Scientist: The target is a DinB superfamily protein from Bacillaceae: MNERQVFAQWRMWRGWLLELLRELPEEQWDEIPSHHANNIRWNAGHILVGWDHTVCTHLKQERMLPLRYHLLFPRDSRPEDWKENPPAKQELIMHLEQQPDKLIELSKNMLDSALEEPFLHMRTLGEMFLFHISHESLHLSVISMINKVNKNARHL

The starting minibinder is: SDEDDILMLDVIADLLELFDQGEPLSREQIVEYYEEALATTDNESDIAQIDSVYNEAIEMFDAGEDTAEIAFMMAQGFNPVLAAMMMRENQ

In silico complex, binder last:
């Protein structure tokens, strides 16, 4: 697997995600569109914890994010069930900006390493990188939808 | 159009939510999401991609694969169609 190309793809998607998130005022981060269960803040945190969990678990490293992120934003969570105040926009953006450098440094020369247990037919860390890039791009689409739907509702 | 873009985004968001929550996806829902995705476009290349995603989803379902996995694959396969739709709108 060409890890230089994989890392470049992740940096590209993270860059587009950050461009969108920076434009969205803090007060819009908690709006939940009709018929949906989450908001911009949850999606941003969920992207972060997915990467942190996958890479740090595989490489047997301590989590890079504060532990409370892993309580607030895992799979099977939603903003309505939060028991603590979530991080502010600027804190989330700081972590999103810093994460690729931190996790890429840990992952160099490791993308061909085998997972202890396969996930969704993926067998290597590199395949999990491709999964999480795709996963991040889908959550970027969800953030775009939330922004478009909530913007339309405000103009009605 | 914005309406078609929002419909496709809604389909993708629903499928991704099923994956994230580990909720089951029924065979009937696969058909419904396929029909909703088709309704967003009349472009032949888009339709071919949507058909391909649907055929794979049904094969996975009939083989007894984890339906959260199917939901993720469908979202992943529909996302490039949305990108293509948006690109054509900006020309």
């Amino acid at each position: 697997m060409n890890e230089r190309q994989v890392f470049a793809q992740w940096r590209m998607w993270r860059g587009w995600l950050l461009e969108l998130l920076r434009e969205l005022p803090e007060e819009q981060w908690d709006e939940i569109p009709s018929h949906h269960a989450n908001n911009i803040r949850w999606n941003a945190g969920h992207i972060l914890v997915g990467w942190d969990h996958t890479v740090c678990t595989h490489l047997k490293q301590e989590r890079m994010l504060p532990l409370r992120y892993h309580l607030l934003f895992p799979r099977d969570s939603r903003p309505e069930d939060w028991k603590e105040n979530p991080p502010a926009k600027q804190e989330l953006i700081m972590h999103l900006e810093q994460q690729p450098d931190k996790l890429i440094e840990l992952s160099k020369n490791m993308l061909d390493s085998a997972l202890e247990e396969p996930f969704l037919h993926m067998r290597t860390l590199g395949e999990m990188f491709l999964f999480h890039i795709s996963h991040e791009s889908l959550h970027l689409s969800v953030i775009s939808m939330i922004n478009k739907v909530n913007k339309n509702a405000r103009h009605l | 159009s914005d309406e078609d873009d929002i419909l496709m985004l809604d389909v993708i968001a629903d499928l991704l939510e099923l994956f994230d929550q580990g909720e089951p996806l029924s065979r009937e829902q696969i058909v419904e999401y396929y029909e909703e995705a088709l309704a967003t476009t009349d472009n032949e290349s888009d339709i071919a991609q949507i058909d391909s995603v649907y055929n794979e989803a049904i094969e996975m379902f009939d083989a007894g694969e984890d339906t959260a996995e199917i939901a993720f694959m469908m979202a992943q396969g529909f996302n490039p169609v949305l990108a293509a739709m948006m690109m054509r709108e900006n020309q």

Colleague: All structures and binding outcomes here come from computed models of the complex, not from measurements.

Scientist: What happens with L16→F and E69→Y in the binder?

Colleague: L16 in helix 1 rests against the target's L138 and H139, while E69 in helix 4 lies against L120 and hydrogen-bonds to H121. The candidate is predicted to bind worse, so the starting design remains the parent, the one we build on. F16 adds target H135, but Y69 loses the hydrogen bond, and binder D20 loses its bond to H139. Either substitution could be responsible.

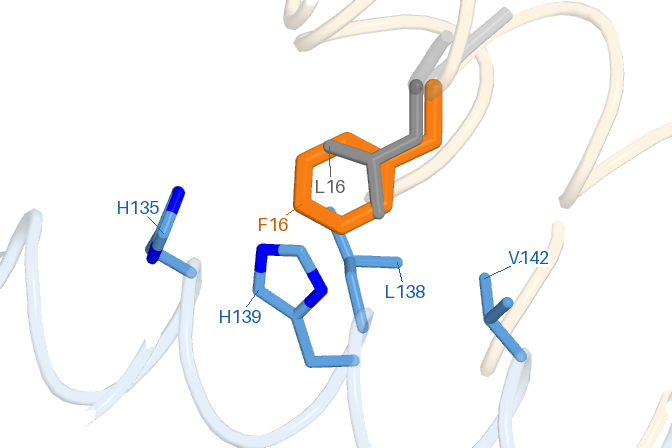
L16→F beside target H135, L138, H139 and V142, with the old side chain gray, the new one orange and target residues blue. Each close-up shows one of several predicted models, with close polar atoms joined by dashes; the text counts only contacts that most of the models share.

Scientist: And A75→T, in helix 4?

Colleague: A75 sits against target L138. Predicted binding is far worse. Threonine still meets L138, so the contacts don't explain it, though a branched side chain may fit poorly here.

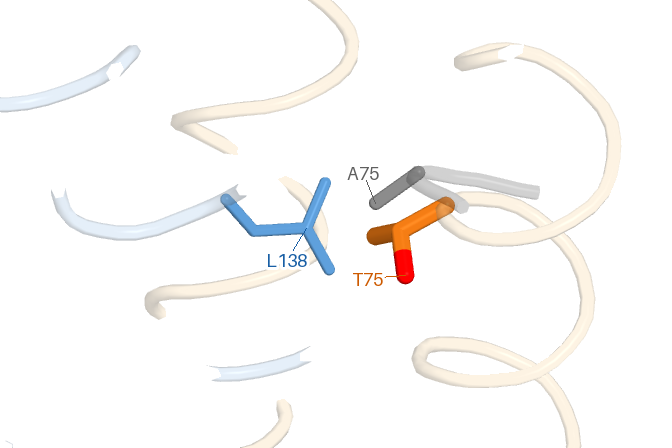
A75→T beside target L138.

Scientist: What about E17→I in helix 1 with F72→T in helix 4?

Colleague: E17 grazes the target's H36 and A37, while F72 nestles among F131, H135 and L138. This candidate is predicted to bind far worse, with no reliable placement on the target. Losing the ring's hydrophobic packing is a plausible cause, but neither substitution is isolated.

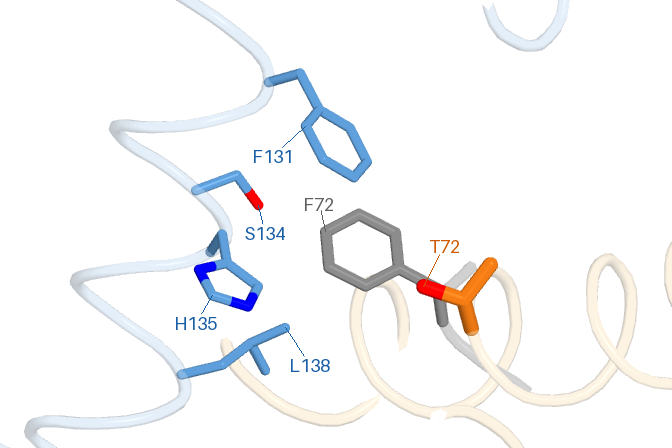
F72→T with target F131, S134, H135 and L138.

Scientist: How do E65→K and E69→Q fare?

Colleague: E65, in a loop, only brushes target H121, the hydrogen-bond partner of E69. The pair is predicted to bind worse. K65 makes no lasting contact, and Q69 keeps the bond but leaves target L120. The lost packing or the more positive charge may matter.

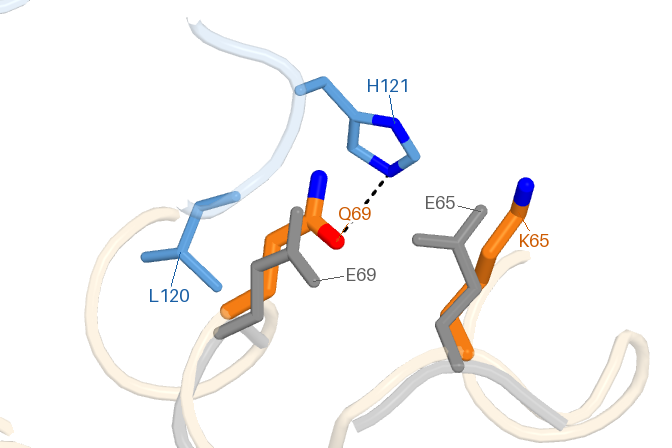
E69→Q and E65→K near target L120 and H121.

Scientist: What does Q21→R do in helix 1?

Colleague: Q21 lies against the target's D76 and hydrogen-bonds to the backbone of S77. With arginine, the design is expected to bind far worse. R21 forms a salt bridge with D76, but gives up the backbone bond and approaches target R78, which probably repels it.

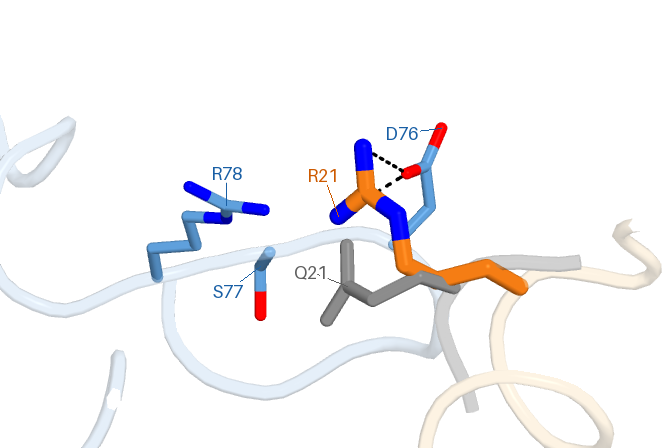
Q21→R with target D76, S77 and R78.

Scientist: And next door, D20→L?

Colleague: D20 contacts the target's W42 and H46, hydrogen-bonds to H46 and H139, and pairs backbone to backbone with D76. The prediction is far worse binding, with no dependable pose. Leucine's side chain cannot hydrogen-bond, which suggests this histidine-lined site needs a polar partner.

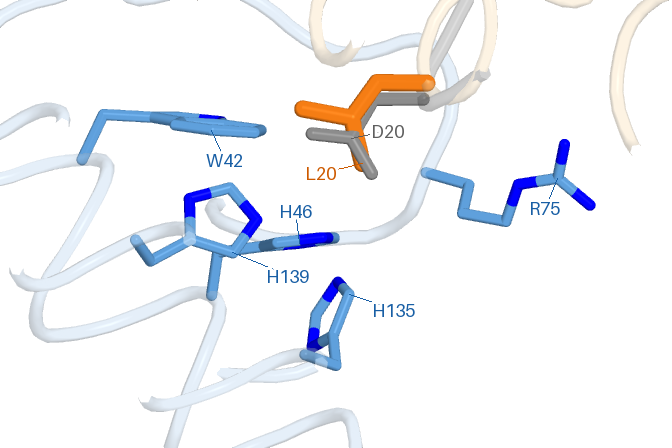
D20→L laid onto the parent's pose, with target W42, H46, R75, H135 and H139.

Scientist: What about I6→Y and F19→I, both in helix 1?

Colleague: I6 skims target V149 and N152. F19 fits against the target's R75, L120 and F131, with a backbone hydrogen bond to R75. The candidate is predicted to bind far worse and cannot be placed confidently. Isoleucine may fail to fill the ring's space, though the tyrosine could also contribute.

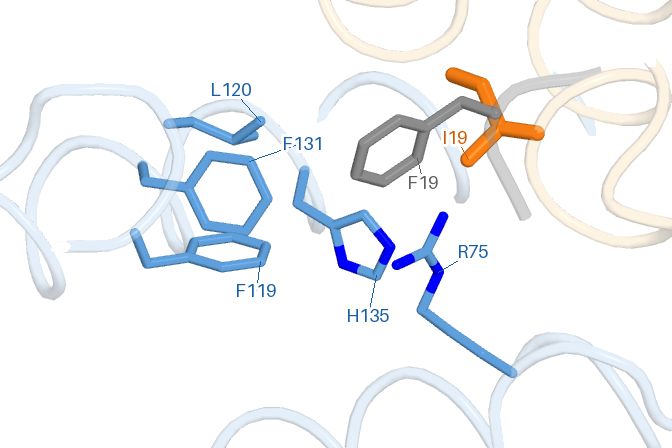
F19→I laid onto the parent's pose, with target R75, F119, L120, F131 and H135.

Scientist: And D5→L with A75→V?

Colleague: D5 in helix 1 forms a salt bridge with target K148, and A75 meets target L138. Modelled binding is far worse. L5 hardly reaches K148, while V75 stays against L138. The lost bridge may count, but valine branches like threonine, so crowding at 75 is again a possibility.

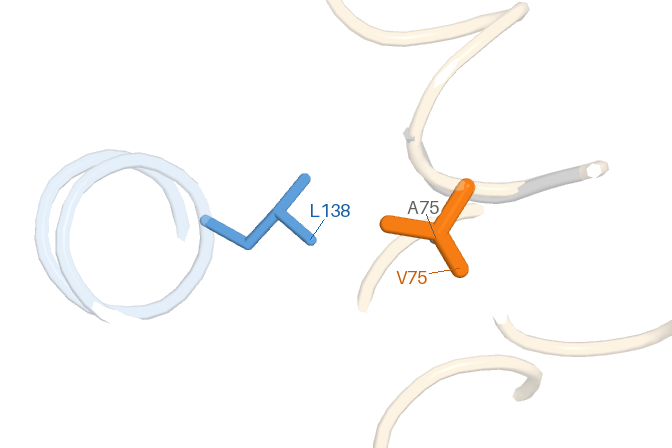
A75→V beside target L138.

Scientist: What comes of I6→V and D10→E in helix 1?

Colleague: I6 lightly touches the target's V149 and N152, and D10 hydrogen-bonds to its H36. Predicted binding is about the same, and the parent stays. V6 now leans on target K148, and E10 trades the hydrogen bond for packing against target M145, so gains and losses may cancel.

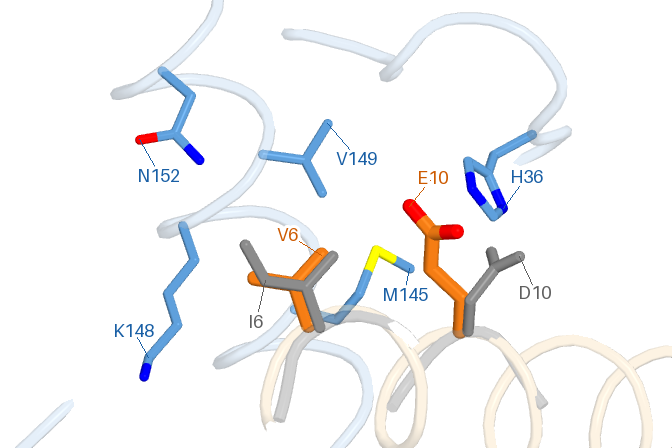
I6→V and D10→E with target H36, M145, K148, V149 and N152.

Scientist: How about A13→Y with N79→S?

Colleague: A13 in helix 1 grazes target H36, V142 and M145. N79 in helix 4 contacts target L138 and hydrogen-bonds to S141. Together they give a candidate predicted to bind worse. Y13 packs more extensively and hydrogen-bonds to target N38 and the A37 backbone, but S79 loses the S141 bond. That loss may outweigh the tyrosine's additions.

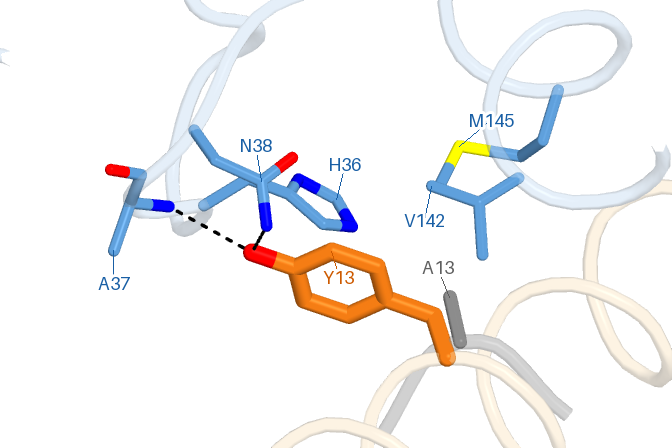
A13→Y with target H36, A37, N38, V142 and M145.

Scientist: What does D14→S do in helix 1?

Colleague: D14 only brushes target H36. This candidate is predicted to bind better and becomes the parent. S14 is just as peripheral, but binder E17 gains a hydrogen bond to H36 and binder L9 reaches target K148, while the D5 salt bridge and D20's packing on target H46 go. Removing a nearby negative charge may help E17 settle.

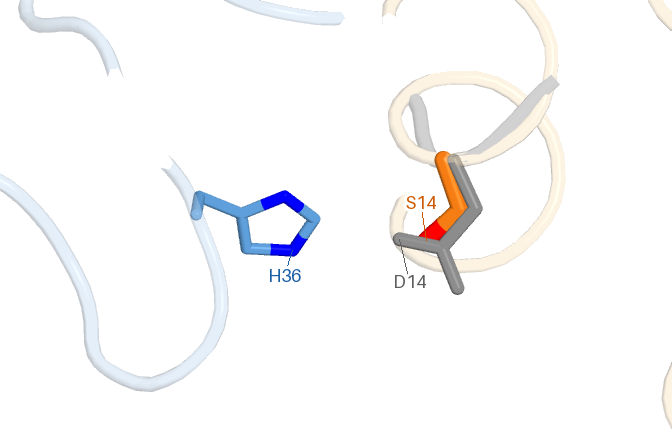
D14→S beside target H36.

Scientist: On that parent, what about E17→A and Q76→Y?

Colleague: E17 now both packs against and hydrogen-bonds to target H36, and Q76 in helix 4 hydrogen-bonds to target S134. Binding is predicted to be far worse. A17 has no stable contact, and Y76 merely rests on S134. The lost hydrogen bonds are the likely cost, in unknown shares.

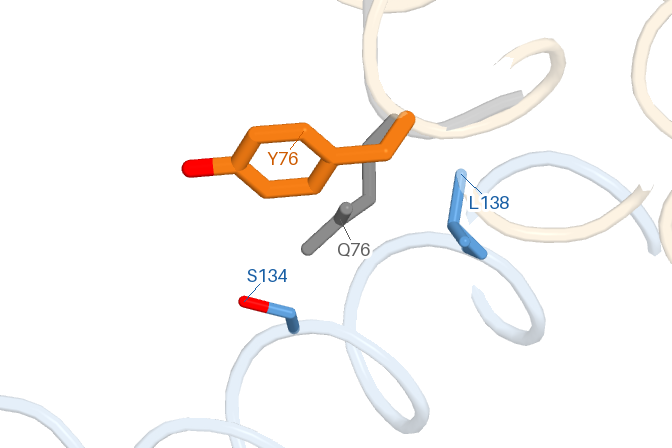
Q76→Y with target S134 and L138.

Scientist: And L9→D, in helix 1?

Colleague: L9 lies across the target's S141, M145 and K148. The aspartate version is predicted to bind far worse. D9 keeps M145 and forms a salt bridge with K148, but leaves S141, and binder I6 comes off K148. A charge pair seems a poor replacement for hydrophobic coverage.

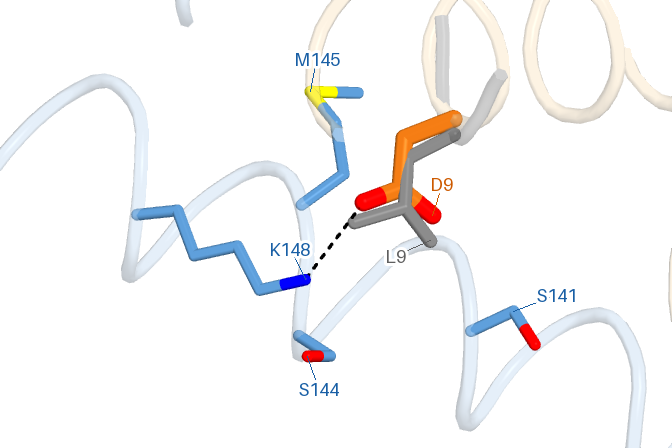
L9→D with target S141, S144, M145 and K148.

Scientist: What happens with A71→S and L82→F in helix 4?

Colleague: A71 has no persistent target contact, and L82 just skims target S141. The pair is predicted to bind better, so both join S14 in the new parent. Neither residue gains contacts, and binder D20 loses its hydrogen bond to target H139, so the contacts leave this improvement unexplained.

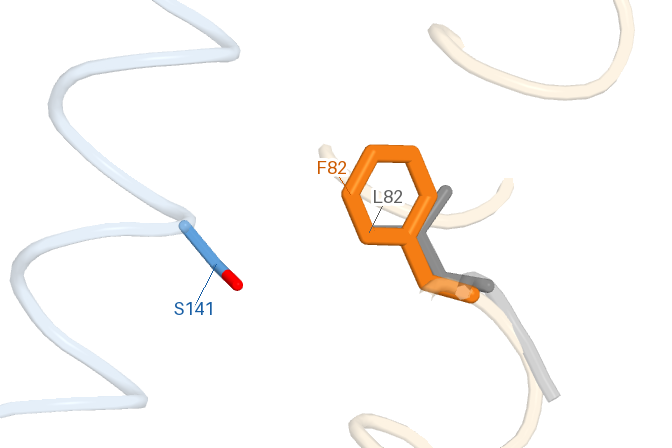
L82→F beside target S141.

Scientist: How does L9→Y fare?

Colleague: In this parent, L9 covers target S141, S144, M145 and K148. Far worse binding is predicted. Y9 keeps M145 but turns toward the target's H36, V142 and V149, while binder I6 and A13 lose their packing on K148 and V142. The ring is probably too bulky for leucine's place.

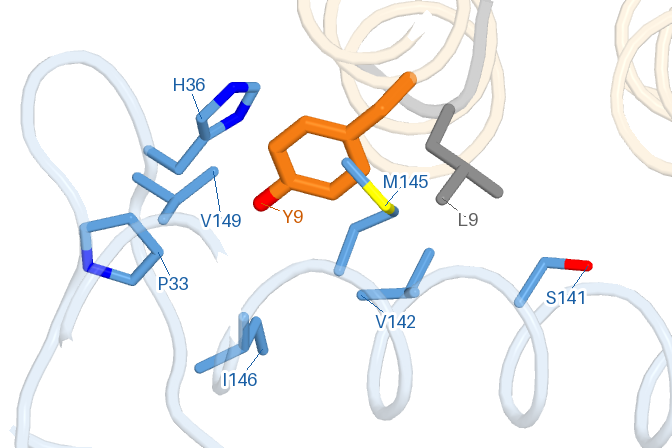
L9→Y with target P33, H36, S141, V142, M145, I146 and V149.

Scientist: And S14→Q with Q49→R?

Colleague: S14 grazes target H36, and Q49 in helix 3 has no regular partner on the target. The candidate is expected to bind far worse. Neither new residue adds contacts. Binder D2 loses a salt bridge to target K148, and binder L9 and E17 lose packing on S144 and H36. The effect looks indirect and could come from either substitution.

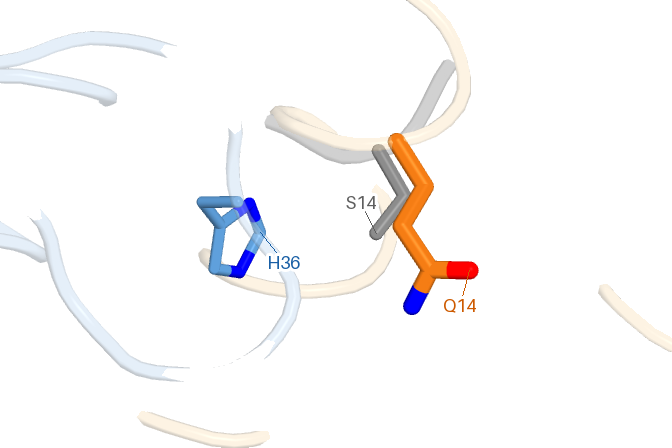
S14→Q beside target H36.

Scientist: What about N79→A?

Colleague: N79 now hydrogen-bonds to the target's S137 and S141 and rests against L138. With alanine, the design is predicted to bind worse. A79 scarcely reaches L138 and cannot make those bonds, which probably explains the decline.

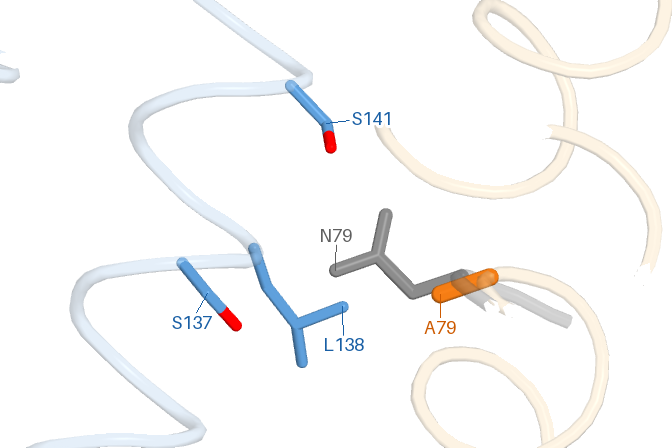
N79→A with target S137, L138 and S141.

Scientist: Which design is best overall?

Colleague: The one carrying D14→S, A71→S and L82→F, which has a confidently modelled interface and is predicted to bind far better than the start: SDEDDILMLDVIASLLELFDQGEPLSREQIVEYYEEALATTDNESDIAQIDSVYNEAIEMFDAGEDTAEISFMMAQGFNPVFAAMMMRENQ

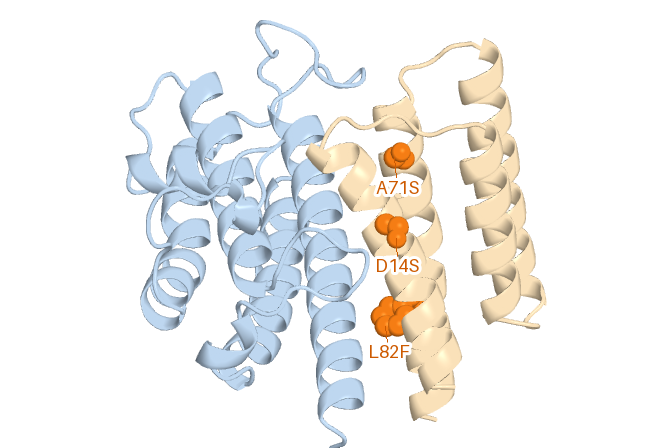
The final complex, with the target pale blue, the binder pale orange and the side chains changed from the start as orange spheres.

Scientist: So what does this target want from a binder?

Colleague: The predictions favor closely fitted hydrophobic side chains on binder helices 1 and 4. Leucine at 9 covers the area around target M145, L16 and a small A75 meet target L138, and aromatic F19 and F72 flank target F131.

Around these, they favor polar partners: binder D20 by target W42 and D76, neutral Q21 along the D76 to R78 loop, E17 at H36, E69 at H121, Q76 at S134, and N79 at S137 and S141. The evidence is clearest at binder positions 9, 20, 21, 75 and 79, each changed alone. At the edge, they prefer serine to aspartate at 14, and favor S71 with F82 as a pair.

They argue against an acid or a bulky ring at 9, leucine at 20, arginine at 21, branching at 75 and shortening at 79. New salt bridges or extra contacts tend not to improve predicted binding when they cost existing packing or hydrogen bonds.